User: The target is a MazG nucleotide pyrophosphohydrolase domain-containing protein from Fusobacterium: MIKYNSDIEILLNNQSSEVNKTIVIEELSELQKEICKDLRGYYRREEIKEEMADVYICLQLLKEIYNFSDEELEKMYRRKMIRNIQRIKEG

The starting design is an antibody Fv: VH: EVQLQQSGAELVKPGASVKLSCKASGYTFTNYDMHWVKQRPGRGLEWIGRIYPGIDLTKYNLKFKSKATLTVDKPSSTAYMQLSSLTSEDSAVYYCARQGGPGLRGILYWGQGTTLTVSS VL: QAVVTQESALTTSPGETVTLTCRSSTGAVRYDNYANWVQEKPRHLFTGLIGGVSNRVPGVPARFSGSLIGNKAALTITGAQTEDEAIYFCALRDDTDWVFGGGTKLTVL

How does it sit?

Model: It has no reliable placement on the target, so its contacts are unknown. All structures and outcomes here are computed predictions about the interface, not measurements. HC and LC mark the antibody's heavy and light chains, each numbered sequentially. Every design is built from and compared with the reference, the best design so far.

User: Does the design with HC Ile55Asp in CDR-H2 and LC Arg93Ala in CDR-L3 hold the target more tightly?

Model: Seemingly not; its predicted grip loosens. Together the replacements make the antibody more negative, but its placement stays uncertain and neither can be blamed alone.

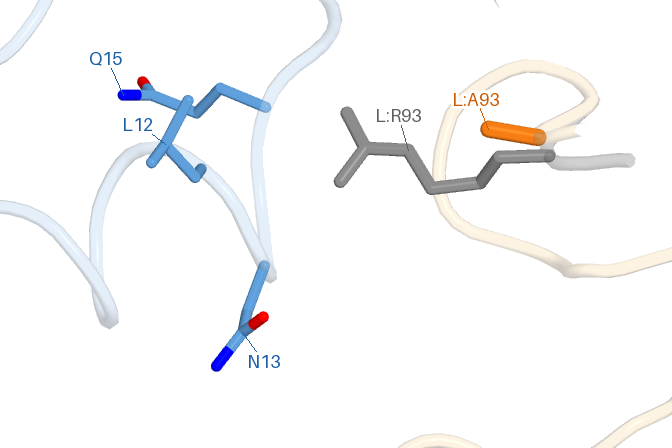
LC Arg93Ala, with the old side chain gray, the new one orange, and target Leu12, Asn13 and Gln15 blue. Each close-up shows one of several predicted models, with close polar atoms joined by dashes; a bond that most other predictions lack is treated as absent in the text.

User: Suppose HC Gly103Asp goes into CDR-H3. What happens to binding?

Model: Predicted binding decreases. Aspartate adds charge and may restrict a loop that glycine leaves flexible, though no dependable contacts support that explanation.

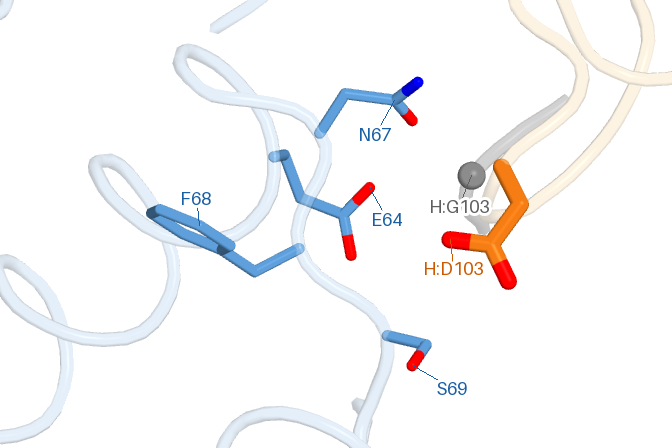
HC Gly103Asp with target Glu64, Asn67, Phe68 and Ser69.

User: How does LC Asp32Lys in CDR-L1 alter the interaction?

Model: The modelled interaction is diminished. Reversing the charge may be unfavorable here, but the complex is too uncertain to identify a partner.

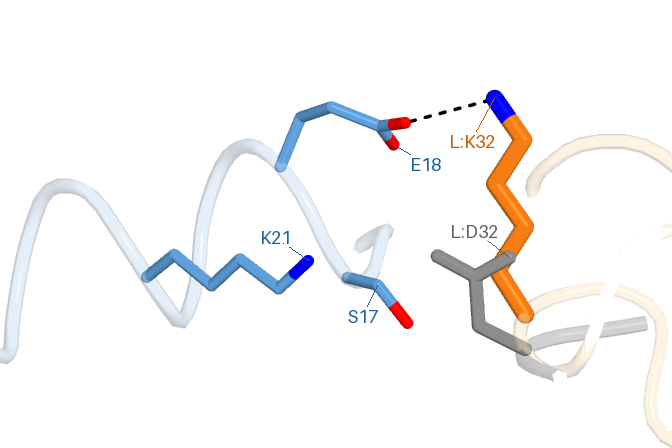
LC Asp32Lys with target Ser17, Glu18 and Lys21.

User: Do HC Tyr52Leu in CDR-H2 and LC Tyr31Phe in CDR-L1 tighten the hold?

Model: Apparently not; the computed hold is weaker. Both positions lose a hydroxyl, and one its aromatic ring. With no settled placement, it is unclear which loss matters.

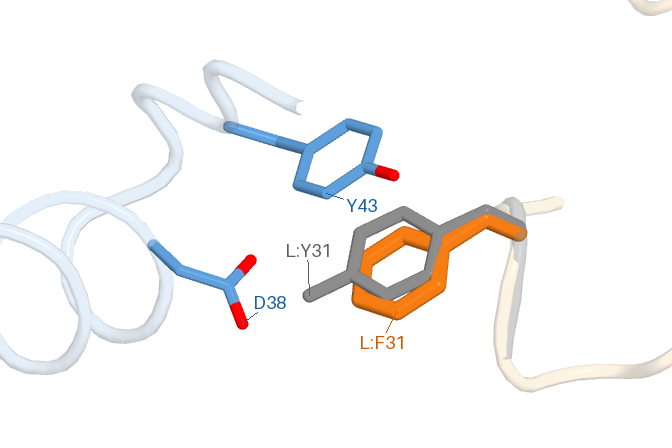
LC Tyr31Phe with target Asp38 and Tyr43, the old binder overlaid on the new pose.

User: What happens with HC Pro102Gly and Gly103Ser, both in CDR-H3?

Model: Binding is predicted to fall. Removing proline and shifting the glycine could change the loop's shape, but there are no trustworthy contacts to explain the result.

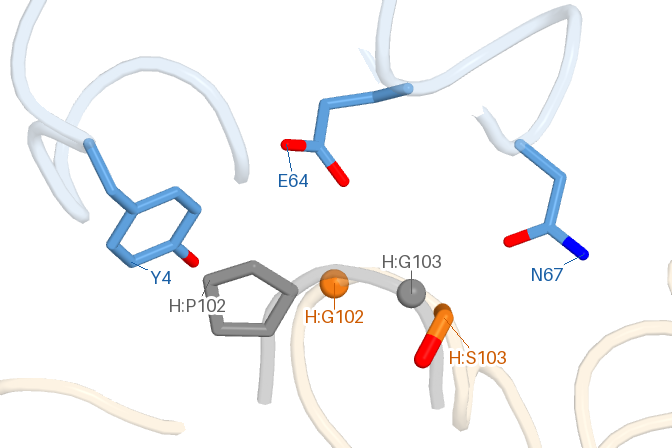
HC Pro102Gly and Gly103Ser with target Tyr4, Glu64 and Asn67.

User: How do HC Arg105Ser in CDR-H3 and LC Ser54Asn in CDR-L2 affect the interaction?

Model: It weakens in the prediction. The antibody still finds no clear site, and this pair alone cannot separate the lost charge from the added amide.

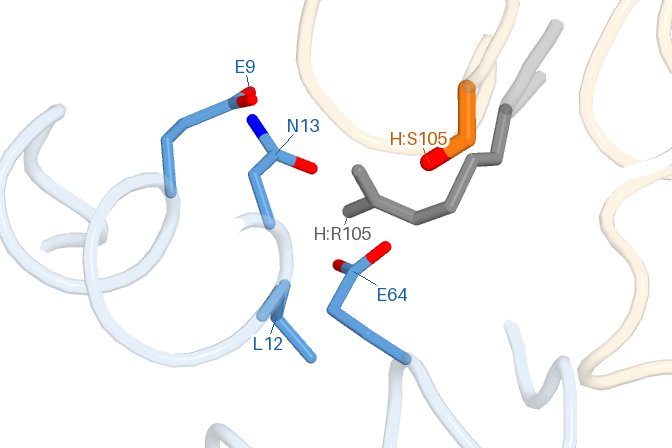
HC Arg105Ser with target Glu9, Leu12, Asn13 and Glu64.

User: Does HC Arg105Glu give a firmer grip?

Model: Seemingly not; the modelled grip slackens. The placement remains unresolved, so an unfavorable charge reversal is only a possible reason.

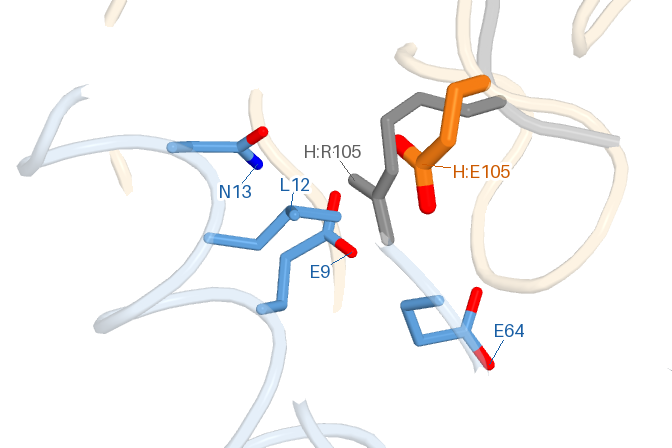
HC Arg105Glu with target Glu9, Leu12, Asn13 and Glu64.

User: And if HC Arg105Ser is introduced alone?

Model: Expected binding decreases, again without a clear placement. Since neutral serine and acidic glutamate both fall short, arginine's positive charge or reach probably contributes something.

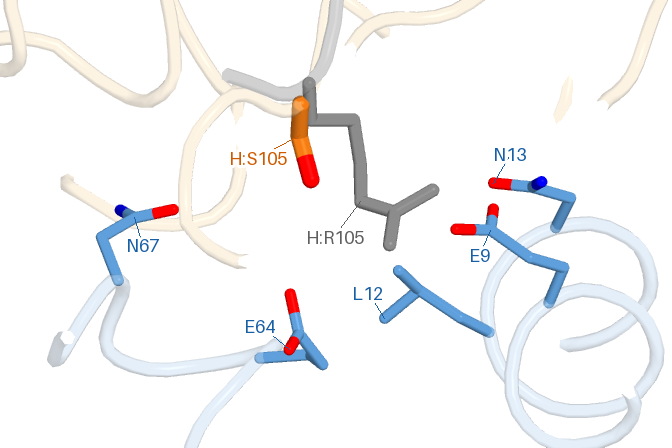
HC Arg105Ser with target Glu9, Leu12, Asn13, Glu64 and Asn67.

User: What does HC Tyr52Val do to the interaction?

Model: The predicted interaction is diminished. Small, branched valine may not substitute for tyrosine's ring and hydroxyl, although this design yields no reliable contacts. The starting design is still the reference.

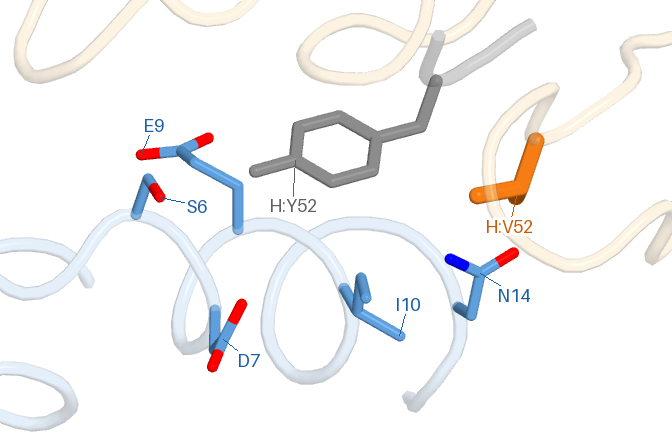
HC Tyr52Val with target Ser6, Asp7, Glu9, Ile10 and Asn14.

User: Does the design with HC Arg50Leu in CDR-H2 hold on more tightly?

Model: Seemingly yes; predicted binding improves, and the antibody now takes a defined position, with HC Leu50 resting against target Asn13. A compact, neutral side chain may fit against this helix more easily than a long, charged one that is costly to bury. This design becomes the reference.

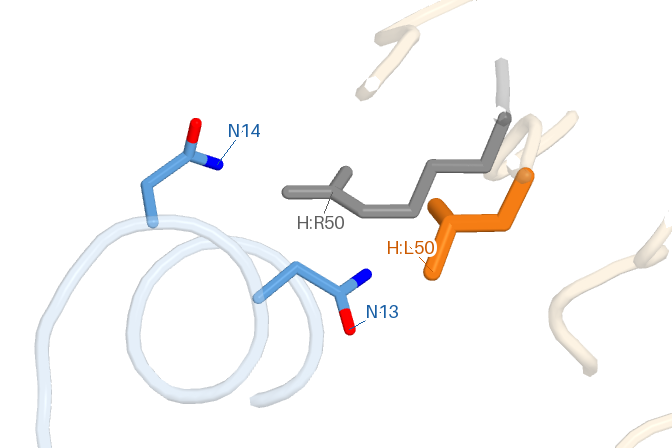
HC Arg50Leu with target Asn13 and Asn14.

User: HC Asn31 in CDR-H1 touches and hydrogen-bonds to target Ser6, while HC Ile55 lies against target Ile10. What happens with HC Asn31Ser and Ile55Lys?

Model: Computed binding increases. HC Lys55 keeps the contact with target Ile10 and reaches target Asp7 to form a salt bridge, while HC Ser31 only grazes target Ser6. Elsewhere, HC Arg105 gains contact with target Leu12, and HC Gln99 loses a hydrogen bond to target Glu9.

Lysine's hydrocarbon stem and charged tip plausibly suit this mixed nonpolar and acidic patch, though its effect is not isolated. Both replacements carry forward.

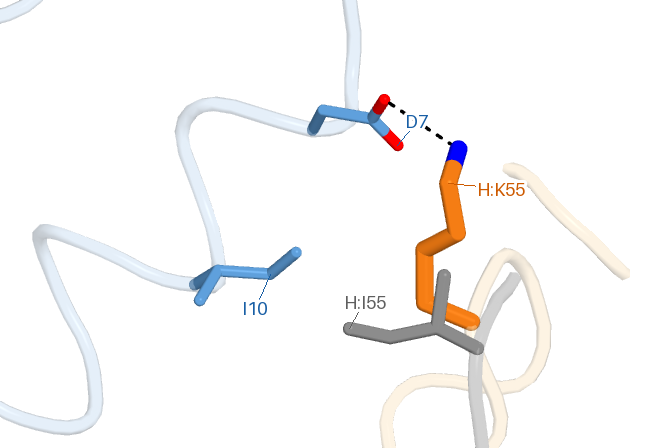
HC Ile55Lys with target Asp7 and Ile10.

User: HC Asp33 in CDR-H1 hydrogen-bonds to target Asn13 and sits against the like-charged target Glu9. LC Tyr34 in CDR-L1 contacts target Ile65 and Asn67. How do HC Asp33Glu and LC Tyr34His alter the interaction?

Model: The predicted interaction is greatly diminished, and the antibody loses its defined position. The longer glutamate might crowd target Glu9 or disrupt the bond to Asn13, but either replacement could be responsible. The reference stands.

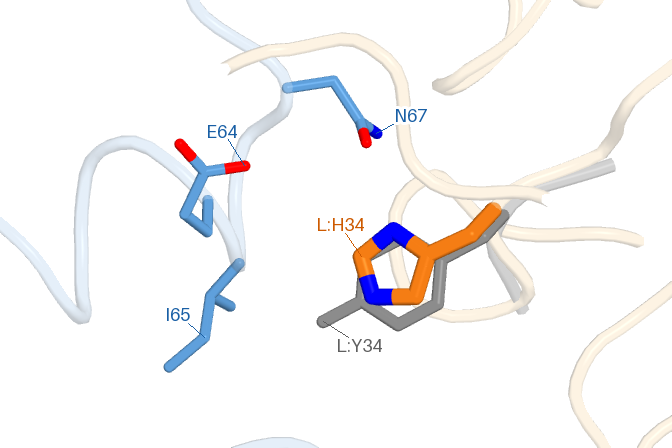
LC Tyr34His with target Glu64, Ile65 and Asn67.

User: HC Gln99 in CDR-H3 just brushes target Glu9, and LC Tyr34 still meets target Ile65 and Asn67. Does HC Gln99Ser with LC Tyr34His tighten the grip?

Model: Seemingly yes; the modelled grip is firmer. HC Ser99 has no consistent target contact, while LC His34 stays against target Ile65 and hydrogen-bonds to Asn67. The HC Gly103 backbone gains a hydrogen bond to target Glu64, and HC Arg105 loses its contact with target Leu12.

Histidine may suit the polar partner, and serine may let CDR-H3 resettle; neither earns sole credit. Because histidine is tolerated here, HC Asp33Glu looks the likelier cause of the previous drop. HC Ser99 and LC His34 join the reference.

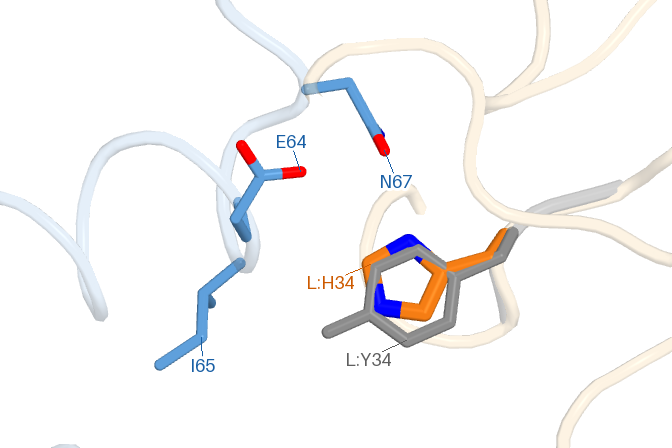
LC Tyr34His alongside target Glu64, Ile65 and Asn67.

User: HC Pro102 leans on target Tyr4, and LC Gly52 in CDR-L2 scarcely reaches target Asn67. What happens with HC Pro102Ile and LC Gly52Leu?

Model: Predicted binding drops sharply, and no reliable placement remains. Losing proline could reshape CDR-H3, or leucine could overfill the space around glycine; the two cannot be separated here. Neither is kept.

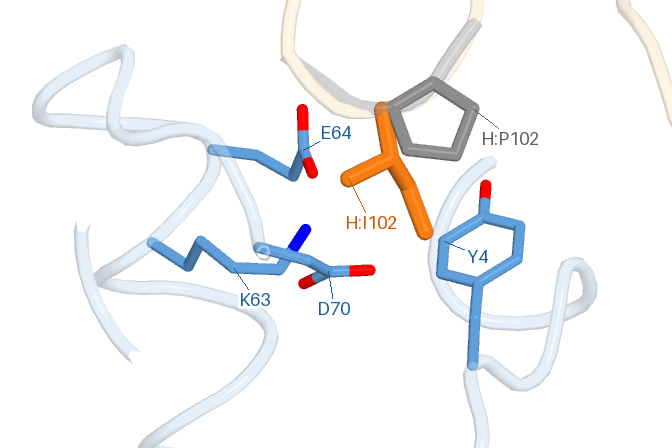
HC Pro102Ile with target Tyr4, Lys63, Glu64 and Asp70, the variant overlaid on the earlier pose.

User: HC Leu57 in CDR-H2 rests on target Ile10. How does HC Leu57Ile change the interaction?

Model: It leaves the computed interaction essentially unaltered. Isoleucine touches the same residue, suggesting that either nonpolar shape serves. The reference keeps leucine.

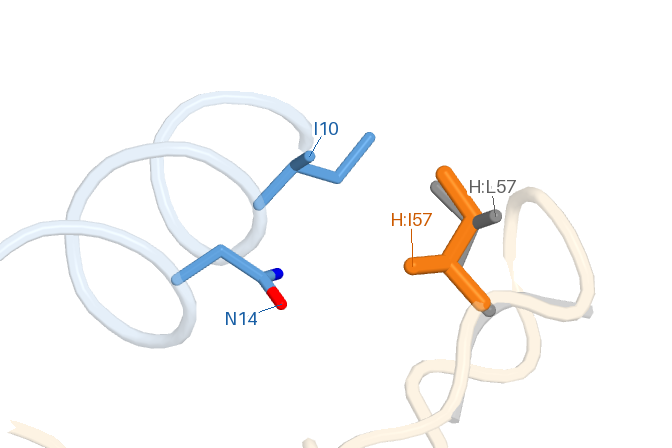
HC Leu57Ile with target Ile10 and Asn14.

User: LC Asp32 touches and hydrogen-bonds to target Ser17 and forms a salt bridge with target Lys21. Does LC Asp32Gly strengthen the hold?

Model: Apparently not; the predicted hold loosens. Glycine hydrogen-bonds to target Ser17 through the backbone, but the salt bridge disappears. Neighboring LC Tyr31 also loses its hydrogen bond to target Lys21 and its contact with Ile65. These losses probably outweigh any relief from LC Arg30 no longer lying near the like-charged target Lys21. Aspartate stays.

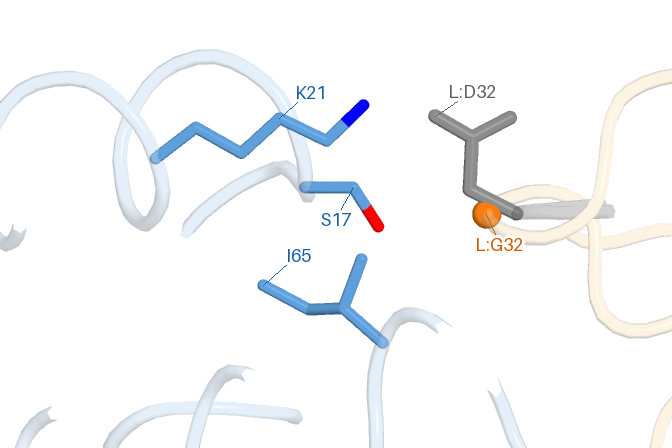
LC Asp32Gly with target Ser17, Lys21 and Ile65.

User: LC Tyr31 lies against target Ile65 and Tyr66 and hydrogen-bonds to target Lys21 and, through its backbone, Asn67. LC Asp32 engages target Ser17 and Lys21. What happens with LC Tyr31Lys and Asp32Pro?

Model: Modelled binding falls steeply. LC Lys31 keeps only the backbone bond to target Asn67, and LC Pro32 touches target Ile65 instead of the aspartate's partners. LC Thr96 loses contact with target Asn14, and LC Arg30 is again clear of target Lys21. Losing the aromatic packing and both links to that lysine is a likely cause, though each replacement's share is unknown. Neither carries forward.

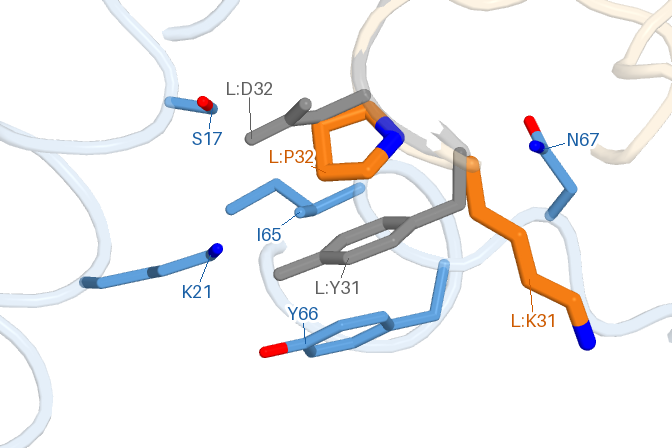
LC Tyr31Lys and Asp32Pro with target Ser17, Lys21, Ile65, Tyr66 and Asn67.

User: Which design is best overall?

Model: The one combining HC Asn31Ser, Arg50Leu, Ile55Lys and Gln99Ser with LC Tyr34His: VH: EVQLQQSGAELVKPGASVKLSCKASGYTFTSYDMHWVKQRPGRGLEWIGLIYPGKDLTKYNLKFKSKATLTVDKPSSTAYMQLSSLTSEDSAVYYCARSGGPGLRGILYWGQGTTLTVSS VL: QAVVTQESALTTSPGETVTLTCRSSTGAVRYDNHANWVQEKPRHLFTGLIGGVSNRVPGVPARFSGSLIGNKAALTITGAQTEDEAIYFCALRDDTDWVFGGGTKLTVL

It is predicted to bind far better than the starting design, with moderate confidence in its interface.

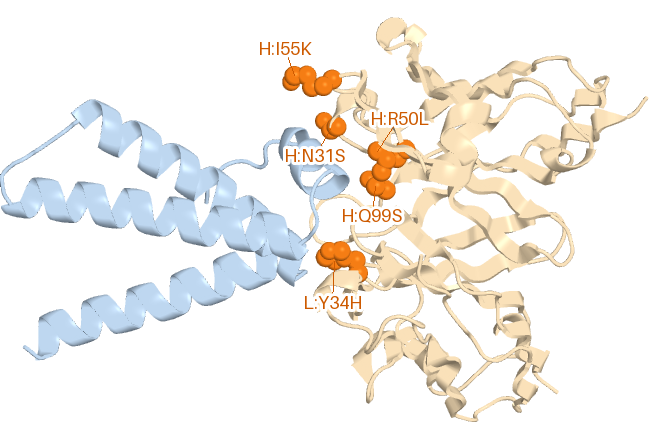
The final complex, with the target pale blue, the binder pale orange, and side chains that differ from the start as orange spheres.

User: What does this target want from a binder?

Model: Along the target helix from Ser6 to Asn14, the predictions favor close packing edged with polar contacts. That means neutral leucine at HC 50, the only improvement isolated to one replacement, and probably a short aspartate at HC 33, both meeting target Asn13. Tyrosine at HC 52 covers target Ser6, Asp7, Glu9 and Ile10, lysine at HC 55 pairs with target Asp7, and HC 57 accepts leucine or isoleucine.

In CDR-H3, they favor arginine at HC 105, which forms salt bridges with target Glu9 and Glu64 in the final model, along with proline at HC 102 and glycine at HC 103. Around target Lys21 and Ile65 to Asn67, they favor aromatic LC Tyr31, acidic LC Asp32 and hydrogen-bonding LC His34, the last in company with HC Ser99. LC Arg93 adds hydrogen bonds to the target backbone at Leu12 and Gln15.

The predictions argue against removing or reversing the charges at HC 105 and LC 32, shrinking HC Tyr52, or putting aspartate at HC 103. On evidence from paired replacements only, they also discourage lengthening HC Asp33, adding bulk at LC Gly52, and replacing HC Pro102, LC Tyr31 or LC Arg93.